# A minibinder against Bacillota NusG

The starting design was a 63-residue helical minibinder that laid its first two helices against the transcription termination/antitermination protein NusG from Bacillota.

Target: MKWYAIFVESGKEEVVQKYLRLYFNEQSLKSIVPKRLVPEKKSGIVYNVLKNFFPGYVLIQTEMTNEMFHKIKKIPRSLRLVNNGSYYSQDEGAYYSSIEEKEITPILQLMGNGEVVDYSKVYLENSKVIVESGPLKGLEGIIKKVDKHKNRAKIFLTFMGVEKTIDVGIEILSKPL

Starting design: MTREEYRKEAKEFLKAVAEKIKENGLSEEQFDALLEILDDFAKEYGLDELIKELKELIKEARQ

Predicted starting complex, target first:
Amino acid sequence: MKWYAIFVESGKEEVVQKYLRLYFNEQSLKSIVPKRLVPEKKSGIVYNVLKNFFPGYVLIQTEMTNEMFHKIKKIPRSLRLVNNGSYYSQDEGAYYSSIEEKEITPILQLMGNGEVVDYSKVYLENSKVIVESGPLKGLEGIIKKVDKHKNRAKIFLTFMGVEKTIDVGIEILSKPL
Amino acid sequence: MTREEYRKEAKEFLKAVAEKIKENGLSEEQFDALLEILDDFAKEYGLDELIKELKELIKEARQ
Repeated sequence: MKWYAIFVESGKEEVVQKYLRLYFNEQSLKSIVPKRLVPEKKSGIVYNVLKNFFPGYVLIQTEMTNEMFHKIKKIPRSLRLVNNGSYYSQDEGAYYSSIEEKEITPILQLMGNGEVVDYSKVYLENSKVIVESGPLKGLEGIIKKVDKHKNRAKIFLTFMGVEKTIDVGIEILSKPL
Repeated sequence: MTREEYRKEAKEFLKAVAEKIKENGLSEEQFDALLEILDDFAKEYGLDELIKELKELIKEARQ
């Protein structure tokens, strides 16, 4: 079984996910909509805001056959399977390609057992970011920079061959735990 | 979405549910997803209108 991306109307990711969960049991198709918790300040009050990692996409894990491809196309509000030219279906005259292992692995590691990347606990030492705990532990190499005033880390991910810079929430510690 | 678009989507949804029940029924996870989708339709389309479409679908299924 491999991972694929379904392009959907932005804002309809969860709707499509509900339809996928209704139409398929988890053994035939598993779906995720990766999300991140990010602090935002409104009128002097800081809120924890939930945002999609990849707006307009639902990620699925399945055994992709021509039959499965056709069933997915019937899902309401799904627009198309994302194609980067890695696989060709002669019956459809189209390519549909799996997400490369190197791309999906850090995404799955960030989410752990859920679909939401929670805050990582970090501290700053000699201009270096040290991850004490949380989703970024073991993924320090993808951290581009830390904004300590906004309590965010910018991380680098590649998604479907395109580099993405994404903010995730952090809690900055005053000293190591 | 327009009201007609919601009506079309609700009809297709209810038909797909009926076909799934005829095949193998619904797992617990599939049933939870069904309830969430029904709740979405009730909020957007209205409960009375959803019930009306269910009754119409049942009449069609009896043919």

The binder covered the target helix bearing Lys18, Tyr19, Leu22 and Tyr23, and reached the target loop at Pro76 and Arg77. All structures and binding effects here came from computational prediction, not experiment. Each candidate was made from, and compared with, the best design so far, called the parent.

## p.Gln30Arg + p.Phe41Trp

Binder Gln30 rested on target Leu22 and hydrogen-bonded to its backbone, while binder Phe41 grazed target Tyr19. The predicted effect on binding was unfavorable. No reliable pose emerged, and either larger side chain may have fitted poorly.

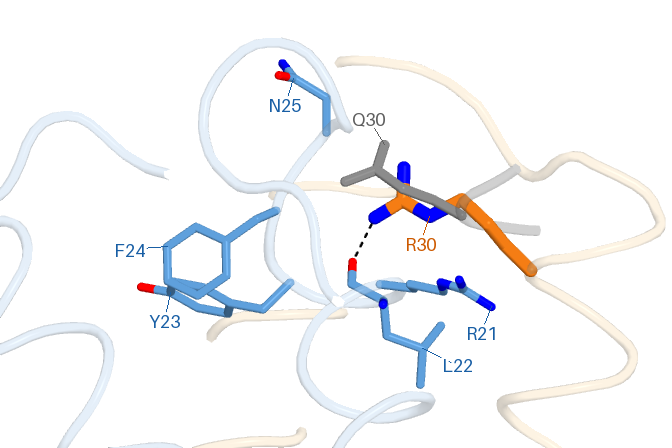
Binder p.Gln30Arg near target Leu22 and Tyr23, with the old side chain gray, the new one orange and target residues blue. Throughout, dashed lines are the polar contacts of just the one model drawn; the text goes by what most predictions agree on, which may be fewer bonds.

## p.Met1Glu + p.Glu36Asp + p.Ile37Asp

Binder Met1 brushed target Arg77, Glu36 touched target Lys18, and Ile37 lay against target Lys18, Tyr19 and Leu22. The modelled outcome was a loss. Docking became uncertain; burying Asp37's charge in a hydrophobic patch was a plausible but untested cause.

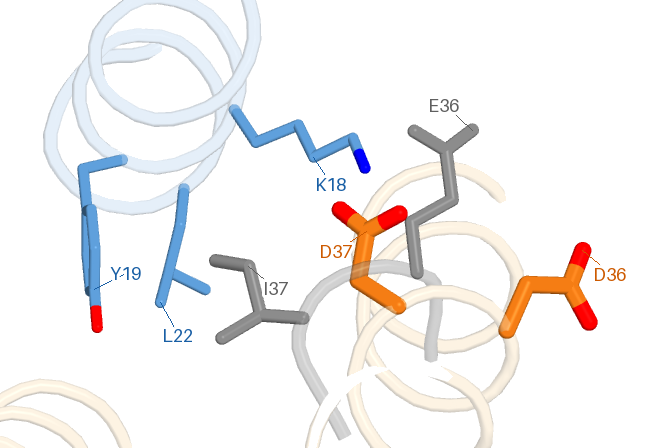
Binder p.Ile37Asp and p.Glu36Asp, overlaid on the parent's pose, near target Lys18, Tyr19 and Leu22.

## p.Gln30Phe

This change alone replaced the binder glutamine that bonded to target Leu22. Predicted binding was reduced. The binder had no dependable placement, perhaps because a bulky ring could not supply the amide's backbone hydrogen bond.

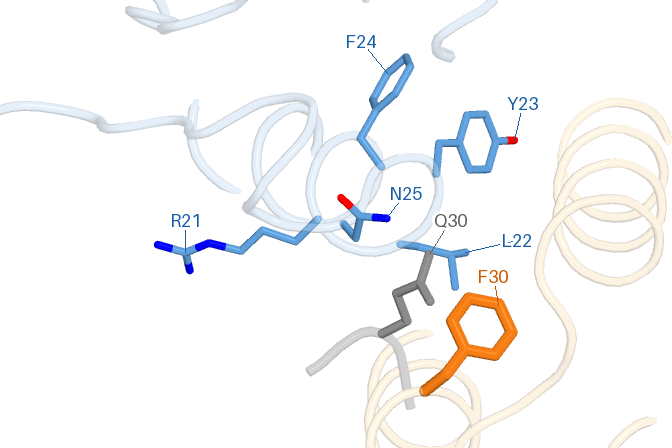
Binder p.Gln30Phe, overlaid on the parent's pose, near target Leu22 and Tyr23.

## p.Glu36Gln + p.Ile37Phe + p.Asp40Trp

Binder Glu36, Ile37 and Asp40 all met target Lys18, Asp40 through a salt bridge. The result was a computed loss of binding. The pose was unresolved, possibly because the changes removed acids near the lysine while adding bulky rings.

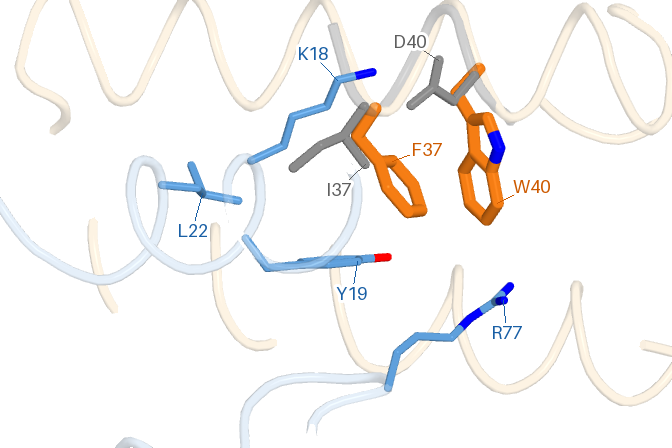
Binder p.Ile37Phe and p.Asp40Trp, overlaid on the parent's pose, near target Lys18, Tyr19 and Arg77.

## p.Glu9Arg + p.Phe41Ile

Binder Glu9 hydrogen-bonded to target Tyr19, touched Pro76 and formed a salt bridge with Arg77; binder Phe41 only skimmed Tyr19. The pair was predicted to enhance affinity greatly and became the parent.

The binder shifted. Its Arg9 hydrogen-bonded to the backbone of target Lys73, Ile75 and Ser78 and leaned on Lys74 and Pro76, while Ile41 remained marginal. Binder Tyr6 gained a bond to target Tyr19, and Asp40 now paired with target Arg77, though binder Lys20 and Gln30 lost their backbone bonds. Arginine's reach and multiple donors probably suited the loop's carbonyls, but neither change was tested alone.

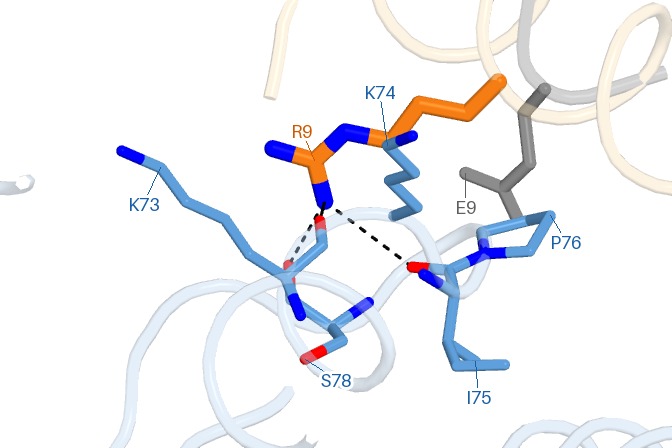
Binder p.Glu9Arg, with the old binder overlaid on the new pose, near target Lys73 through Pro76 and Ser78.

## p.Asp40Gln + p.Lys43Arg

Binder Asp40 touched target Val15, hydrogen-bonded to Tyr19 and salt-bridged Arg77; binder Lys43 had no lasting contact. The prediction was strongly unfavorable. No trustworthy complex formed, plausibly because glutamine lacked the charge to pair with Arg77.

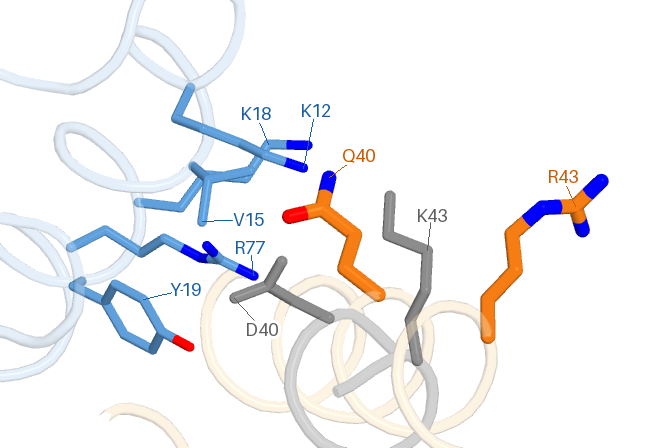
Binder p.Asp40Gln and p.Lys43Arg near target Val15, Tyr19 and Arg77.

## p.Glu12Lys

Binder Glu12 made no consistent target contact. Against the parent, the modelled outcome was a loss. Lys12 made none either, but binder Arg9 lost its hold on target Lys74 and Ile75. The acid, a helical turn away, may have steadied that arginine.

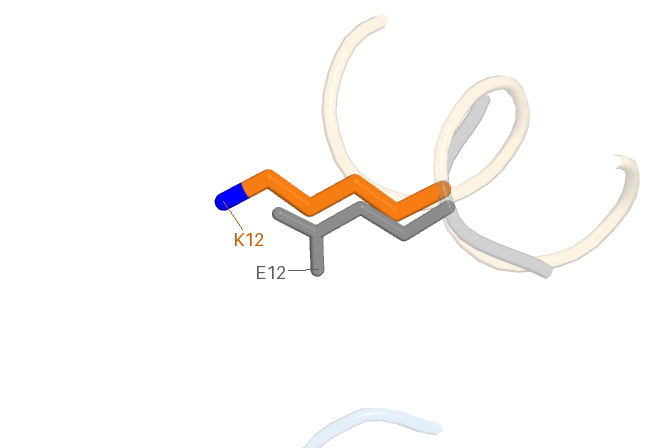
Binder p.Glu12Lys, with no target residue close enough to draw.

## p.Phe13Met + p.Asp40Pro

Binder Phe13 sat among target Tyr19, Leu22, Tyr23, Ile75 and Pro76, and binder Asp40 bonded to Tyr19 and Arg77. Predicted binding was sharply reduced. Placement was unreliable: methionine gave up a central ring, while proline removed the acid and probably distorted the second helix.

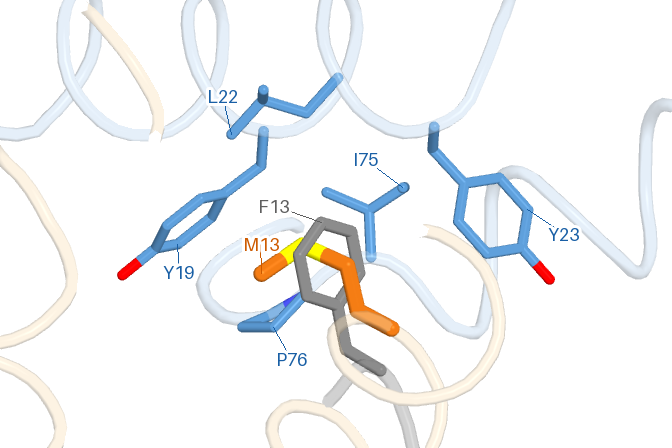
Binder p.Phe13Met near target Tyr19, Leu22, Tyr23, Ile75 and Pro76.

## p.Leu26Lys

Binder Leu26, in the loop between the first two helices, rested on target Leu22. The outcome was a large computed loss of binding. No settled pose remained, suggesting that this hydrophobic contact tolerated charge poorly.

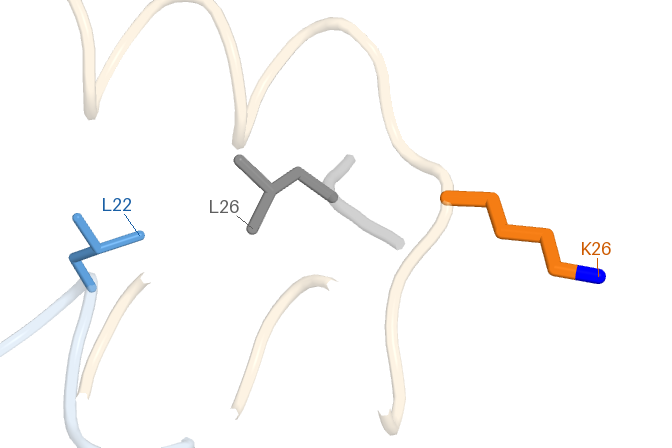
Binder p.Leu26Lys, overlaid on the parent's pose, near target Leu22.

## p.Tyr6Leu + p.Lys43Tyr

Binder Tyr6 hydrogen-bonded to target Tyr19 and lay on Pro76 and Arg77; binder Lys43 had no regular partner. The pair was predicted to lower affinity greatly. Neither new residue engaged the target, and binder Met1 and Arg9 lost packing contacts. Leucine's inability to hydrogen-bond through its side chain may have contributed.

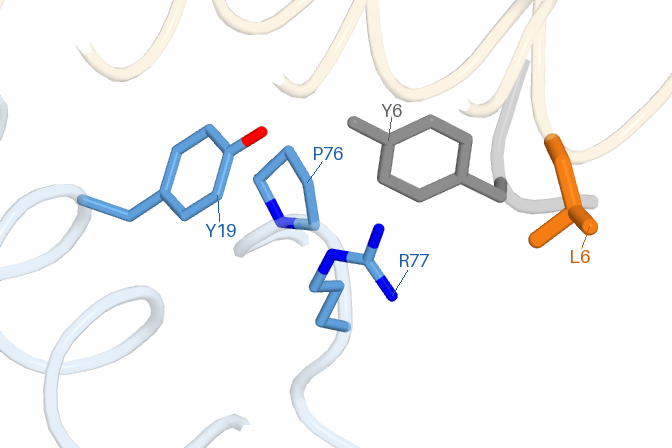
Binder p.Tyr6Leu near target Tyr19, Pro76 and Arg77.

## p.Ile41Thr

Binder Ile41 only just reached target Tyr19. The predicted effect was strongly unfavorable. The docking was undefined, which so faint a contact did not explain; smaller, polar threonine may have weakened the binder's own core.

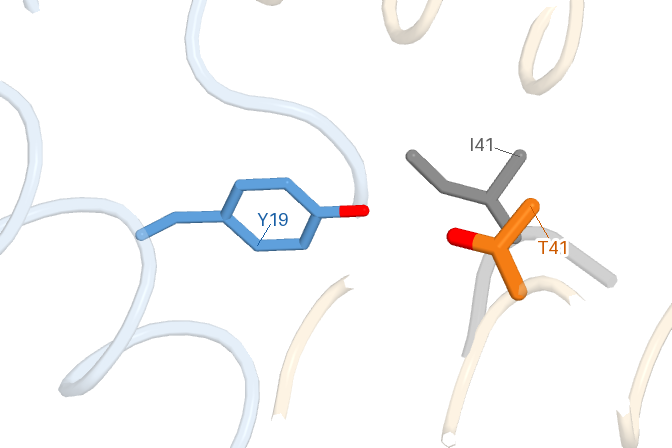
Binder p.Ile41Thr near target Tyr19.

## p.Tyr6Asp

This change alone replaced the binder tyrosine touching target Tyr19, Pro76 and Arg77. The modelled outcome was a gain, and it was carried forward. Asp6 hydrogen-bonded to the backbone of target Arg77. Binder Arg9 gained a bond to target Ser78, Ala10 met Pro76 and Ile41 settled on Tyr19, while binder Met1 and Ala16 lost contacts. A short, polar residue probably let the helix nestle against the loop.

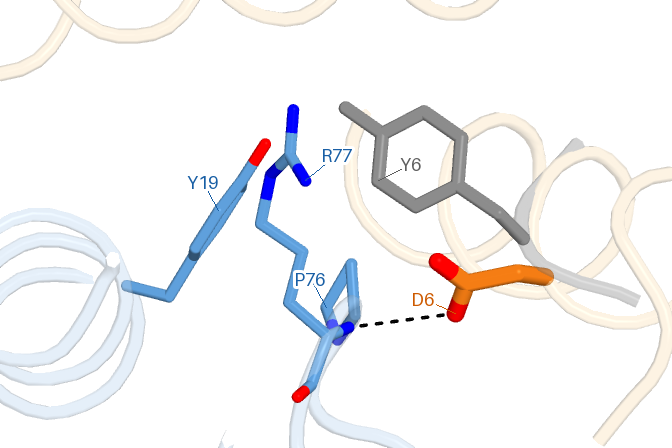
Binder p.Tyr6Asp near target Tyr19, Pro76 and Arg77.

## p.Ala16Val

Binder Ala16 now scarcely reached target Tyr23. Predicted binding was enhanced, making this candidate the parent. Val16 and binder Lys20 both pressed on Tyr23, and binder Ala33 met target Lys18. The extra methyl groups likely filled a gap beside the ring.

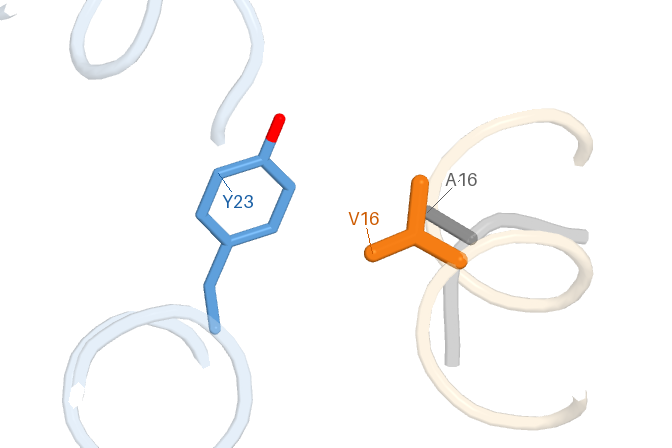
Binder p.Ala16Val near target Tyr23.

## p.Phe13Tyr + p.Leu34Ala + p.Ile37Val

Binder Phe13 touched target Tyr19, Leu22, Tyr23 and Pro76; binder Leu34 touched Leu22, and Ile37 touched Lys18 and Tyr19. The result was a computed gain in binding, and all three changes were kept.

Tyr13 hydrogen-bonded to the backbone of target Tyr19 and reached Ile75. Binder Ala34, Val37 and Val17 surrounded target Leu22. Binder Gln30 bonded to target Arg21's backbone, while Lys20 lost its bond to target Tyr23. The added hydroxyl or a closer fit from smaller side chains could have been responsible.

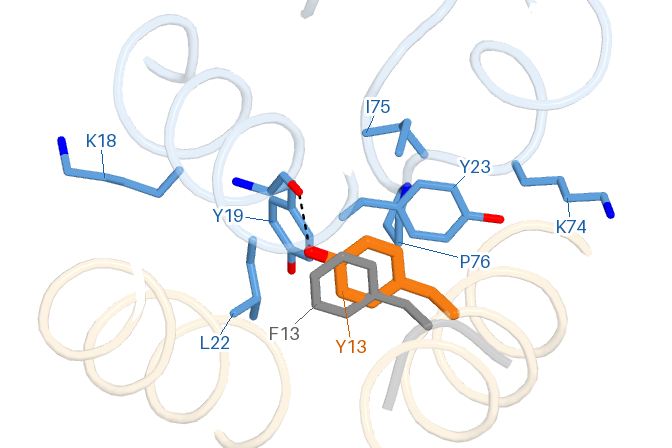
Binder p.Phe13Tyr near target Tyr19, Leu22, Tyr23, Ile75 and Pro76.

## p.Asp40Asn

Binder Asp40 touched target Val15, hydrogen-bonded to Tyr19 and salt-bridged Arg77. The change was predicted to reduce affinity. Asn40 merely brushed Val15 and Tyr19, and binder Arg9 and Gln30 lost contacts too. Because asparagine is nearly the same size, the missing charge was the likely cause.

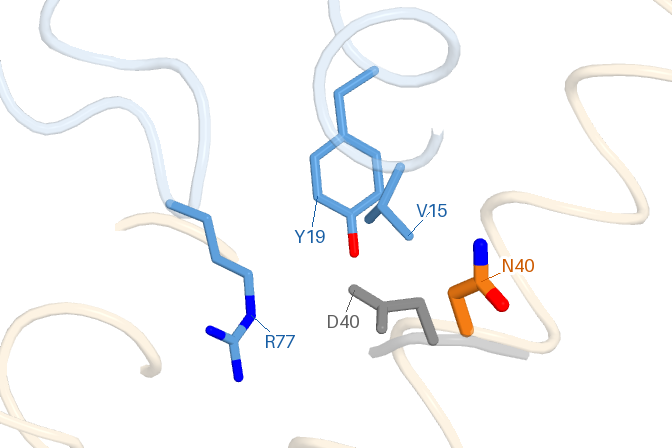
Binder p.Asp40Asn near target Val15, Tyr19 and Arg77.

## p.Asp40Ala + p.Tyr45Lys + p.Ala61Leu

Binder Asp40 held target Tyr19 and Arg77, binder Tyr45 grazed both, and Ala61, in the third helix, had no persistent contact. The prediction was strongly unfavorable. No credible pose was found, consistent with losing the acid, although the other changes may have contributed.

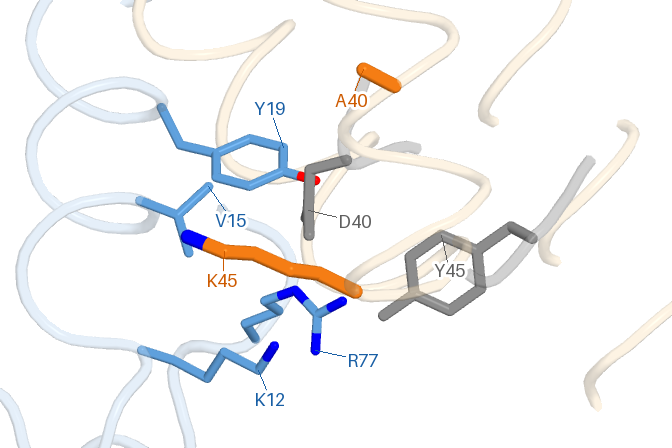
Binder p.Asp40Ala and p.Tyr45Lys, overlaid on the parent's pose, near target Val15, Tyr19 and Arg77.

## The best design and what the target favored

The best design carried p.Tyr6Asp + p.Glu9Arg + p.Phe13Tyr + p.Ala16Val + p.Leu34Ala + p.Ile37Val + p.Phe41Ile. It was predicted to bind far better than the start, with a confidently modelled interface.

Best design: MTREEDRKRAKEYLKVVAEKIKENGLSEEQFDAALEVLDDIAKEYGLDELIKELKELIKEARQ

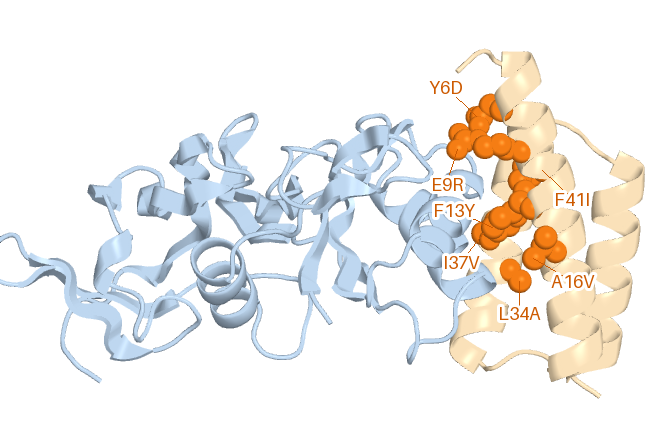
The whole complex, with the target pale blue, the binder pale orange and side chains that differ from the start as orange spheres.

At the target loop, the predictions favored binder Arg9 bonding to the backbone of Lys73, Ile75 and Ser78, with acidic binder Asp40 and Glu44 pairing with target Arg77. Aspartate was preferred at binder position 6, although its direct bond did not persist in the best design.

Along the target helix, they favored an aromatic at binder position 13 between target Tyr19, Tyr23 and Pro76, and valine at position 16 against Tyr23. Compact hydrophobic side chains at binder positions 17, 34 and 37 suited target Leu22, as did Leu26, while binder Ile41 backed target Tyr19 and Gln30 supplied a backbone bond.

The predictions argued against neutralizing binder position 40, placing lysine at 12 or 26, or putting threonine at 41. Bulky replacements at 30 also fared poorly, as did charge or a ring at 37, though those changes at 37 were tested only alongside others.